Reshaping a minibinder around an exposed phenylalanine

A phenylalanine juts from a helix of the target, offering its ring to any passing partner, with small nonpolar residues, several arginines and a short loop nearby. The target is a thiamine phosphate synthase/TenI domain-containing protein from unclassified Rhodospirillaceae, and the binder is a 94-residue minibinder. All structures here are computed, and every verdict on binding is a prediction drawn from a modeled interface, not a measurement.

Target sequence: MSEDGILHLSKIGRRLNLSSGAAHLPYLYFMTDSVRTPDPIQIARRLPRGTAVILRHYDTPDRYTLAKDLKRICQDRSLILIIAEDARLADIVAADGLHLPEWAITQPQPGHRRWSRLNNRILTAAVHSTRALYAAQKMGADAVLASPVFTTASHPNKDATGVFHFARQSSSALVPMIALGGITRVTAPRLIGTACAGIAAIGSLSELSRR

Starting binder: MLEEIDSMNRAEMKDLLQELLEALEQQDDDGENAEIRMGAIVAIKYVLRRLDYLDDEDDDDDDDDDDDDDDEEYRAYVRMALQMYAEYRRRRNQ

A model of the two together, with the target as the first chain:
């Protein structure tokens, strides 16, 4: 794993965050995955200060203990802990935020709605459509995670339509927009010029170092 | 217009995009034409910011800049913006 890769993403994210006026939000989000991130504690120990860790690990045994340990590491390393989906777990471990998948924004559960009204906490939502973006805004999400259509096989000229769409979405959205999907050392600089407020990466740190 | 950028330097390409941006910002469109106009404006603004970023990278390098990779990426972005502008013009003339 290369710390240079994640630091590069952090630098780009910070630049986007400052230029969009969203300094009150994290500028780098690392989304865990039970297959690609089998040890999220090890990853958290290596993330830059101010990074938000979104704990997804939905089916892991004793998710509560994992979340509790991750909260401790996040406190020690000045990271921001966001729990995906489970509002009760987020409450129990005193998470800094809650992350909602797209279905939860359009069909919110009672615990999810309560989180949208909490002060000093972050509510994020994944959005893959204009309708979902609108629903997230109405629900009071502090930021949305949206794909800018970067794929590992894409070339700059094949990304043109996707990045223009993302630039327009990020410019017109009423909430800060975080770029998710295909973000690597190579693709992250292409976000400079959009109005997005930061970047999100999913998987492992070794995948972030790939070119 | 697309063929013409092959003979332009970076400053000329930025001047062209700035002229197109100013022309778009002065149009009084409504309905579907306003949506297409806004798309072109956003695309050109994004590209101008990307070009500024690419210019800043080359200044930090401080050597002879004979590599065409940055200029090819530079022109690729300009072509993207010009295509959005051309689409706006075509639809407005319908």
């Amino acid at each position: 794993m290369s710390e240079d890769g994640i630091l590069h993403l952090s630098k780009i994210g910070r630049r986007l965050n400052l230029s969009s006026g969203a300094a009150h939000l994290p500028y780098l989000y690392f989304m865990t995955d039970s297959v690609r991130t089998p040890d999220p504690i090890q990853i958290a120990r290596r993330l830059p200060r101010g990074t938000a860790v979104i704990l997804r690990h939905y089916d892991t045994p004793d998710r509560y203990t994992l979340a509790k340990d991750l909260k401790r590491i996040c406190q020690d390393r000045s990271l921001i802990l966001i729990i995906a989906e489970d509002a009760r777990l987020a409450d129990i471990v005193a998470a800094d935020g809650l992350h909602l998948p797209e279905w939860a924004i359009t069909q919110p559960q009672p615990g999810h709605r309560r989180w949208s009204r909490l002060n000093n906490r972050i509510l994020t939502a994944a959005v893959h459509s204009t309708r979902a973006l609108y629903a997230a805004q109405k629900m009071g999400a502090d930021a949305v995670l949206a794909s800018p259509v970067f794929t590992t096989a894409s070339h700059p000229n094949k990304d043109a339509t996707g990045v223009f769409h993302f630039a327009r979405q990020s410019s017109s959205a009423l909430v800060p927009m975080i770029a998710l999907g295909g973000i690597t050392r190579v693709t992250a600089p292409r976000l400079i010029g959009t109005a997005c407020a930061g970047i999100a990466a999913i998987g492992s740190l070794s995948e972030l170092s790939r070119r | 217009m697309l063929e013409e950028i092959d003979s332009m330097n970076r400053a000329e390409m930025k001047d062209l995009l700035q002229e197109l941006l100013e022309a778009l910002e002065q149009q009084d469109d409504d309905g579907e034409n306003a949506e297409i106009r806004m798309g072109a404006i956003v695309a050109i603004k994004y590209v101008l910011r990307r070009l500024d970023y690419l210019d800043d990278e080359d200044d930090d390098d401080d050597d002879d800049d004979d590599d065409d990779d940055d200029d090819e990426e530079y022109r690729a972005y300009v072509r993207m913006a010009l295509q959005m502008y051309a689409e706006y013009r075509r639809r407005r003339n319908q």

The binder's third and fourth helices face the site. Its Ala43, Tyr46, Val47, Met80 and Met84 gather around target Phe164, while its Glu35, Met38 and Val42 meet target Arg168. Each design makes substitutions in the template, the best binder so far, and is compared with it.

The first design makes M80L in the fourth helix, where methionine rests against target Ala160 and Phe164. The substitution is predicted to boost binding and enters the template. Leucine keeps both contacts and adds target Thr161, so its branched, less flexible side chain probably fits this patch more snugly.

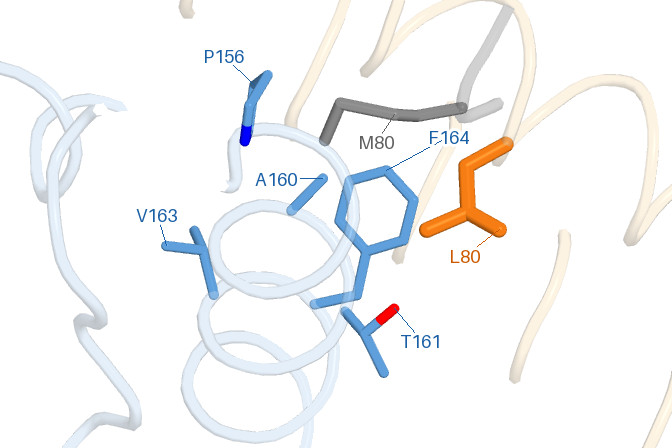
M80L is shown near target Ala160, Thr161 and Phe164, with the old side chain gray, the new one orange and target residues blue. Each close-up shows one of several predicted models, with close polar atoms joined by dashes; only those that persist from model to model count as bonds in the text.

V42I enlarges a third-helix valine that lies against target Ala167 and Arg168. This design ranks far lower, so valine stays. The model cannot place the binder with confidence, leaving no new contacts to read. There may be no room for even one more carbon.

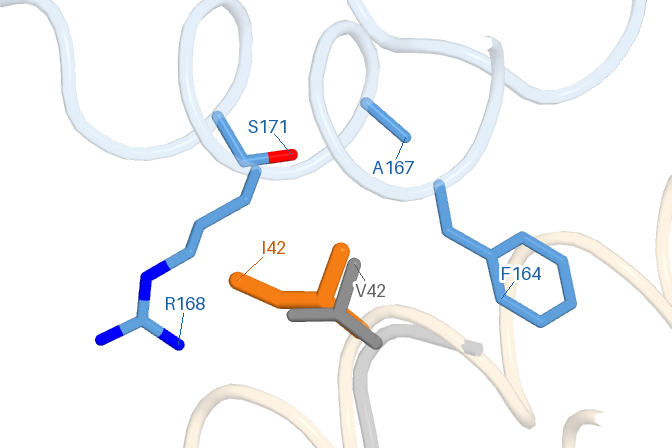
V42I is shown with target Phe164, Ala167, Arg168 and Ser171.

In the fourth helix, M84H replaces another methionine touching target Phe164. Predicted affinity is much lower, and the substitution is dropped. No reliable arrangement of the complex emerges, but a rigid, polar histidine is plausibly a poor stand-in for a pliable, nonpolar chain beside the ring.

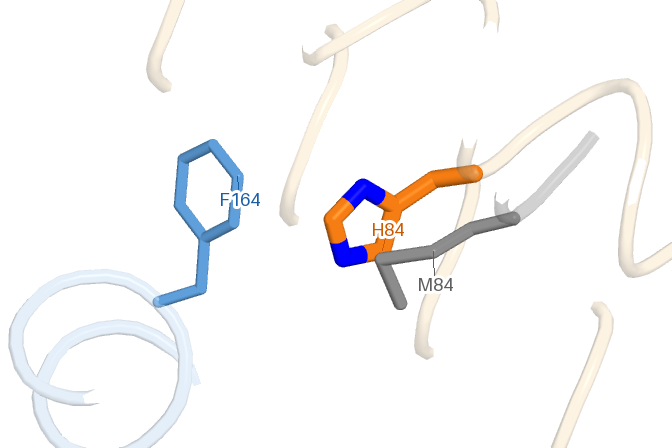
M84H is shown beside target Phe164.

G39D puts an acid on the third helix, where glycine only grazes target Arg168. The ranking hardly moves, and the template keeps glycine. Aspartate does form a salt bridge with that arginine, but the cost of pulling water away from the charges may cancel the benefit.

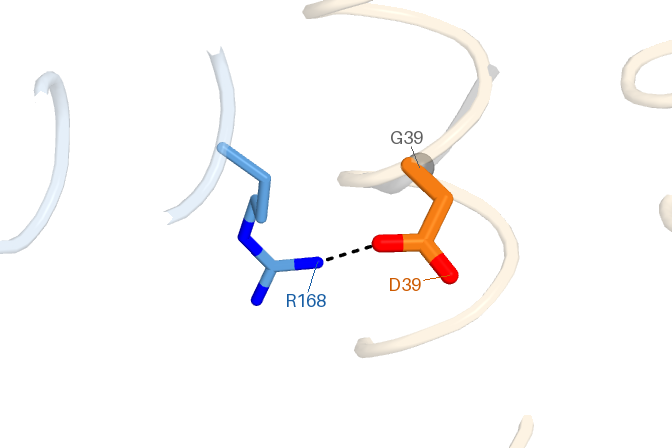
G39D is shown beside target Arg168.

Y53F removes the hydroxyl from a third-helix tyrosine that leans on target Arg15 and Ile192. By the model, this design is less likely to bind, and tyrosine remains. Phenylalanine touches the same residues, so the contacts do not explain the loss.

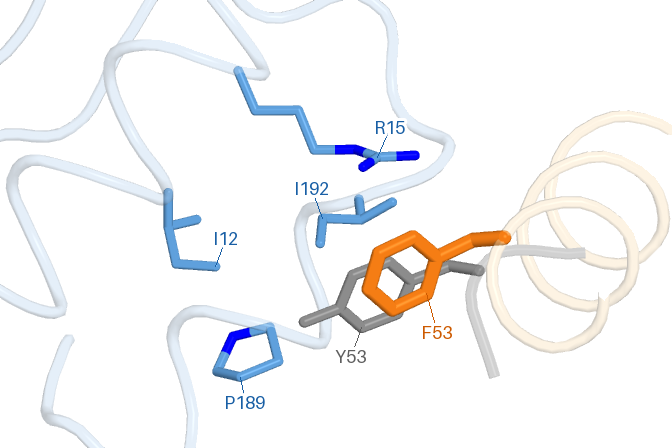
Y53F is shown among target Ile12, Arg15, Pro189 and Ile192.

The next design pairs R49A with E73G. Binder Arg49, in the third helix, lies against target Gly193 and hydrogen bonds to its backbone, while binder Glu73, in the fourth, forms a salt bridge with target Arg190. The pair ranks higher, and both substitutions are carried forward. Ala49 now just brushes target Gly193, Gly73 scarcely reaches target Pro156, and binder Tyr46 gains contact with target Ile192. Trimming long side chains may let the binder settle against the loop, though neither substitution can be credited alone.

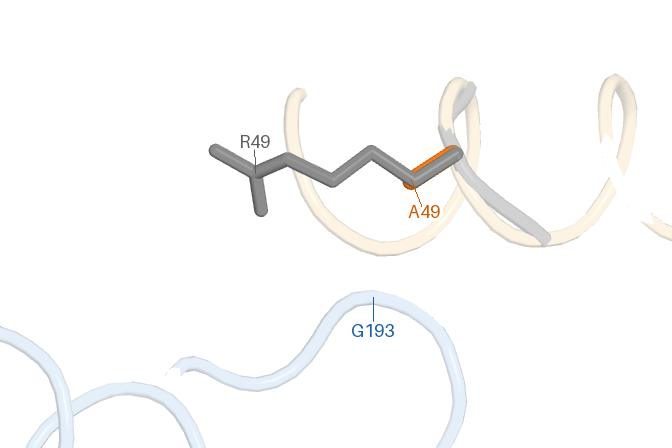
R49A is shown beside target Gly193.

R50Q alters a third-helix arginine that hydrogen bonds to the backbone of target Pro189 and rests on target Arg190, bringing positive charges close together. Predicted affinity is higher, and Gln50 joins the template. It preserves the packing and the hydrogen bond, and also bonds to the backbone of target Ile192. A neutral amide likely relieves the repulsion while suiting the exposed backbone.

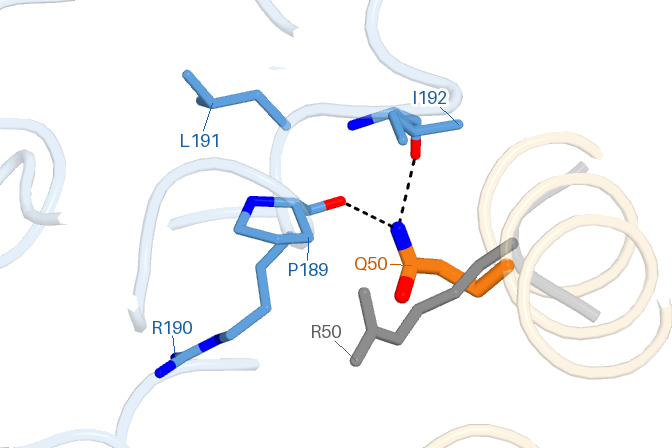
R50Q is shown with target Pro189, Arg190, Leu191 and Ile192.

E35S and Y53F now come together in the third helix. In this template, Glu35 hydrogen bonds through its backbone to target Arg168, and Tyr53 touches target Arg15, Pro189 and Ile192. Predicted binding is about the same, so neither is adopted. Serine retains the backbone bond and adds its own hydrogen bond to that arginine, while phenylalanine keeps the tyrosine's contacts. Serine might offset a cost of Y53F, or the hydroxyl might matter less in this template.

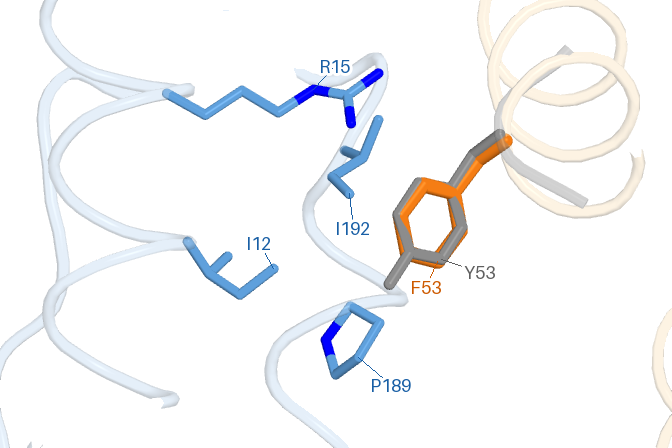
Y53F is shown with target Ile12, Arg15, Pro189 and Ile192.

Another design combines D56E and Y77L. Asp56, on the binder's third helix, hardly reaches target Arg15. Tyr77, on the fourth, contacts target Pro156, Ala160 and Phe164 and hydrogen bonds to target Arg190. Together the substitutions are predicted to boost binding, and this design becomes the template. Glutamate forms a salt bridge with target Arg15, and leucine keeps only the Ala160 and Phe164 contacts. The acid's longer reach, the leucine's compact fit or both could be responsible.

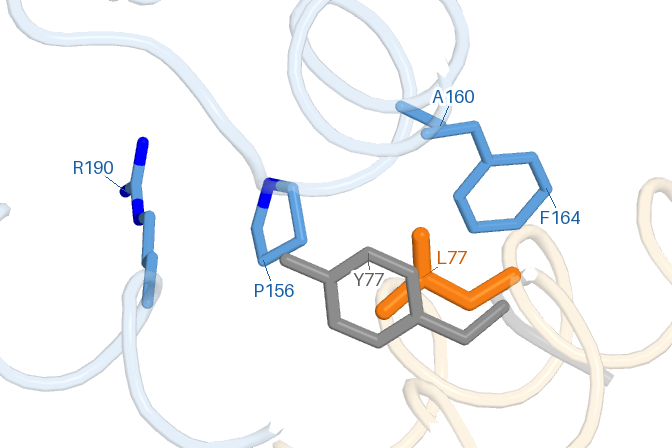
Y77L is shown with target Pro156, Ala160, Phe164 and Arg190.

D70W and A76V add bulk to the fourth helix, where Asp70 has no lasting contact with the target and Ala76 touches target Asn157. The design ranks about level with the template, which stays as it is. Tryptophan finds no steady partner and valine meets the same asparagine, suggesting that the extra bulk adds little interface.

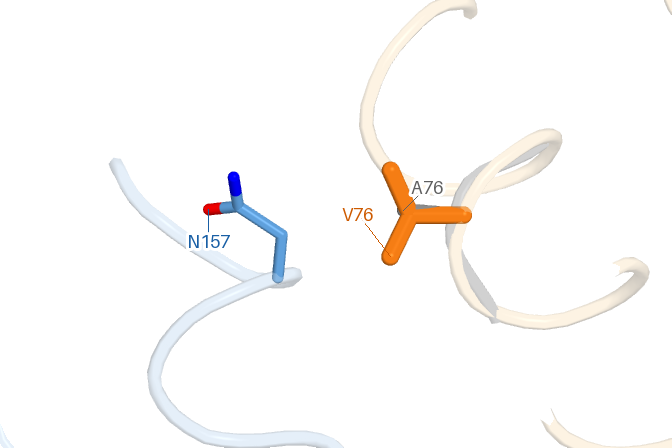
A76V is shown beside target Asn157.

Y46R changes the middle of the third helix. The tyrosine there nestles among target Val163, Phe164, Arg190, Ile192, Gly193 and Thr194, and hydrogen bonds to the backbone of Arg190. The substitution is predicted to diminish binding sharply and is discarded. The model yields no trustworthy placement, but a positive charge would presumably sit badly in a partly nonpolar hollow beside a target arginine.

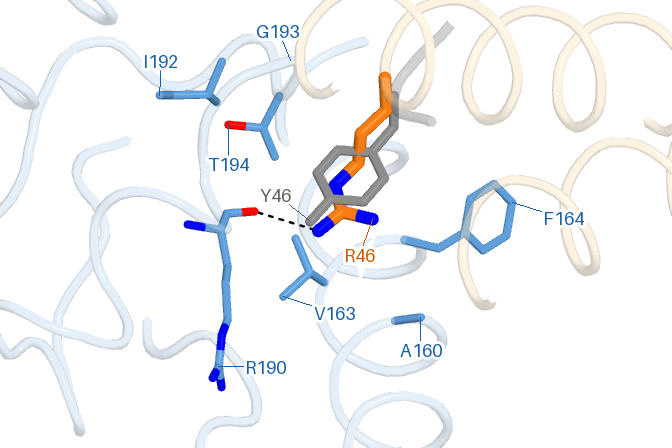
Y46R is shown with target Val163, Phe164, Arg190, Ile192, Gly193 and Thr194.

Y46T with Q50W replaces that same tyrosine along with the glutamine bonded to the backbone of target Pro189 and Ile192. The design is far less likely to bind, by the model, and the template stands. Threonine reaches only target Phe164 and Gly193, while tryptophan lies on target Pro189 and Arg190. Binder Tyr53, Ala76 and Ala81 gain contacts with target Ile12, Pro156 and Phe164, respectively. These apparently cannot repay the emptier hollow and the hydrogen bonds lost at both positions, though each substitution's share is unknown.

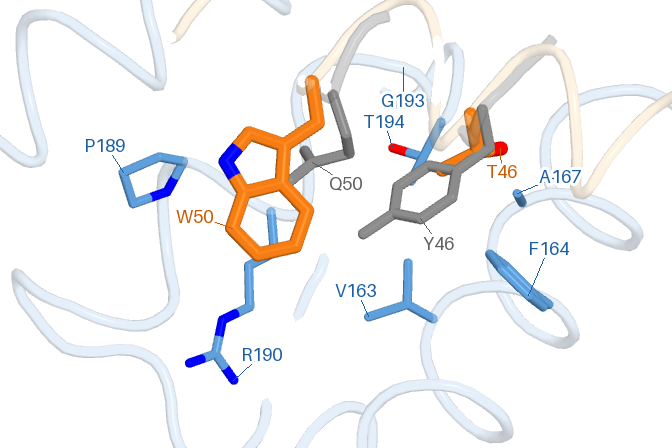
Y46T and Q50W are shown with target Val163, Phe164, Pro189, Arg190 and Gly193.

D70W returns alone, again replacing an aspartate with no steady target partner. Predicted affinity is essentially unchanged, and aspartate is retained. Tryptophan again makes no lasting contact, so this position probably lies outside the working interface.

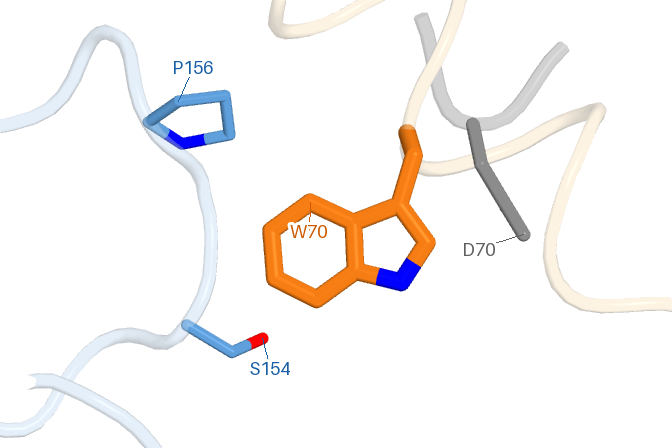
D70W is shown with target Ser154 and Pro156.

Y46L with A81I exchanges the tyrosine spanning target Phe164 and the loop, and enlarges a fourth-helix alanine that only skims that phenylalanine. The design ranks far lower, and neither substitution is kept. Leucine touches target Phe164, Gly193 and Thr194, and isoleucine presses on Phe164. Binder Gln50 shifts a backbone hydrogen bond from target Pro189 to Arg190 and leans on Ile192, and binder Glu57 forms a salt bridge with target Lys11. However, binder Met38 and Val47 lose their hold on target Arg168 and Phe164, respectively, which suggests the binder has shifted in its seat.

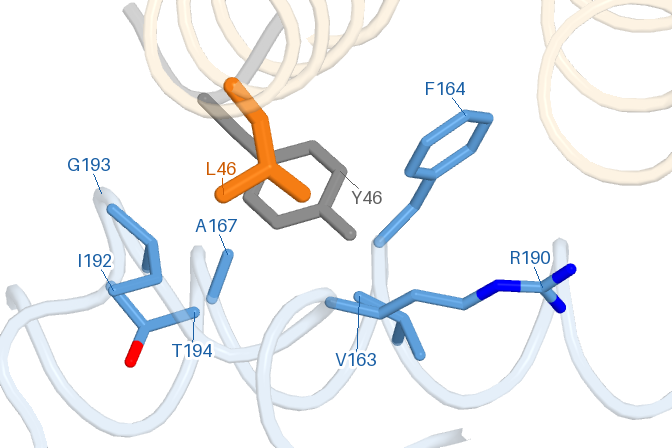
Y46L is shown with target Val163, Phe164, Arg190, Gly193 and Thr194.

Y46L is then made by itself, replacing the tyrosine that fills the hollow and bonds to the backbone of target Arg190. Predicted affinity is lower, though less drastically than with A81I, and tyrosine stays. Leucine contacts target Val163, Phe164 and Gly193, and binder Gln50 picks up a bond to the Arg190 backbone. Nonpolar character alone seems unable to replace tyrosine's reach and hydroxyl. The comparison also suggests that A81I carries its own cost, at least alongside Leu46.

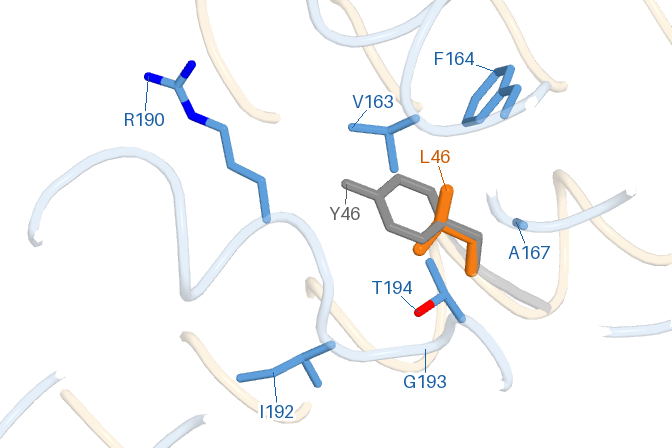
Y46L is shown among target Val163, Phe164, Ala167, Arg190, Ile192, Gly193 and Thr194.

The best design overall carries R49A, R50Q, D56E, E73G, Y77L and M80L. It ranks far higher than the starting binder, and its interface is predicted with confidence.

Final binder: MLEEIDSMNRAEMKDLLQELLEALEQQDDDGENAEIRMGAIVAIKYVLAQLDYLDEEDDDDDDDDDDDDDDEGYRALVRLALQMYAEYRRRRNQ

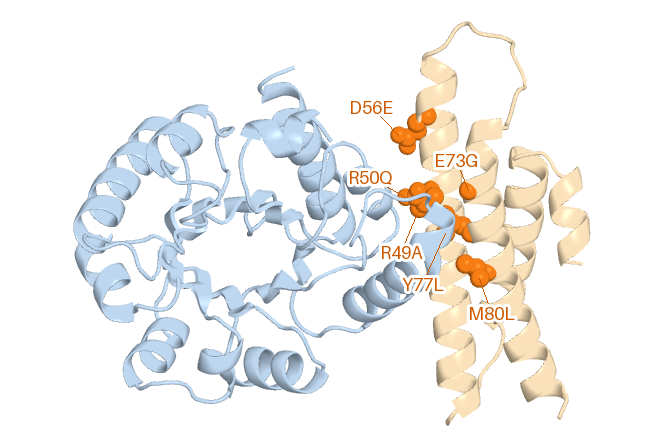
The whole final complex is shown with the target pale blue, the binder pale orange and side chains that differ from the start as orange spheres.

For this target, the predictions favor a close-fitting nonpolar cradle around Phe164, built from binder Ala43, Val47, Leu77, Leu80 and Met84, with Val42 against target Ala167 and Arg168. They favor tyrosine at binder position 46 over every alternative tried, with its ring between the target's helix and loop and its hydroxyl bonded to the backbone. Nearby, they favor neutral, hydrogen-bonding Gln50, Tyr53 and, as a pair, small residues at positions 49 and 73. At the edges, binder Glu35 and Glu56 meet target Arg168 and Arg15, although an added salt bridge does not always improve predicted binding.

The predictions disfavor positive charge beside target Arg190, a shorter side chain at binder position 46, histidine at 84, and extra bulk at 42 and probably 81. Larger side chains at positions 70 and 76 bring no predicted gain.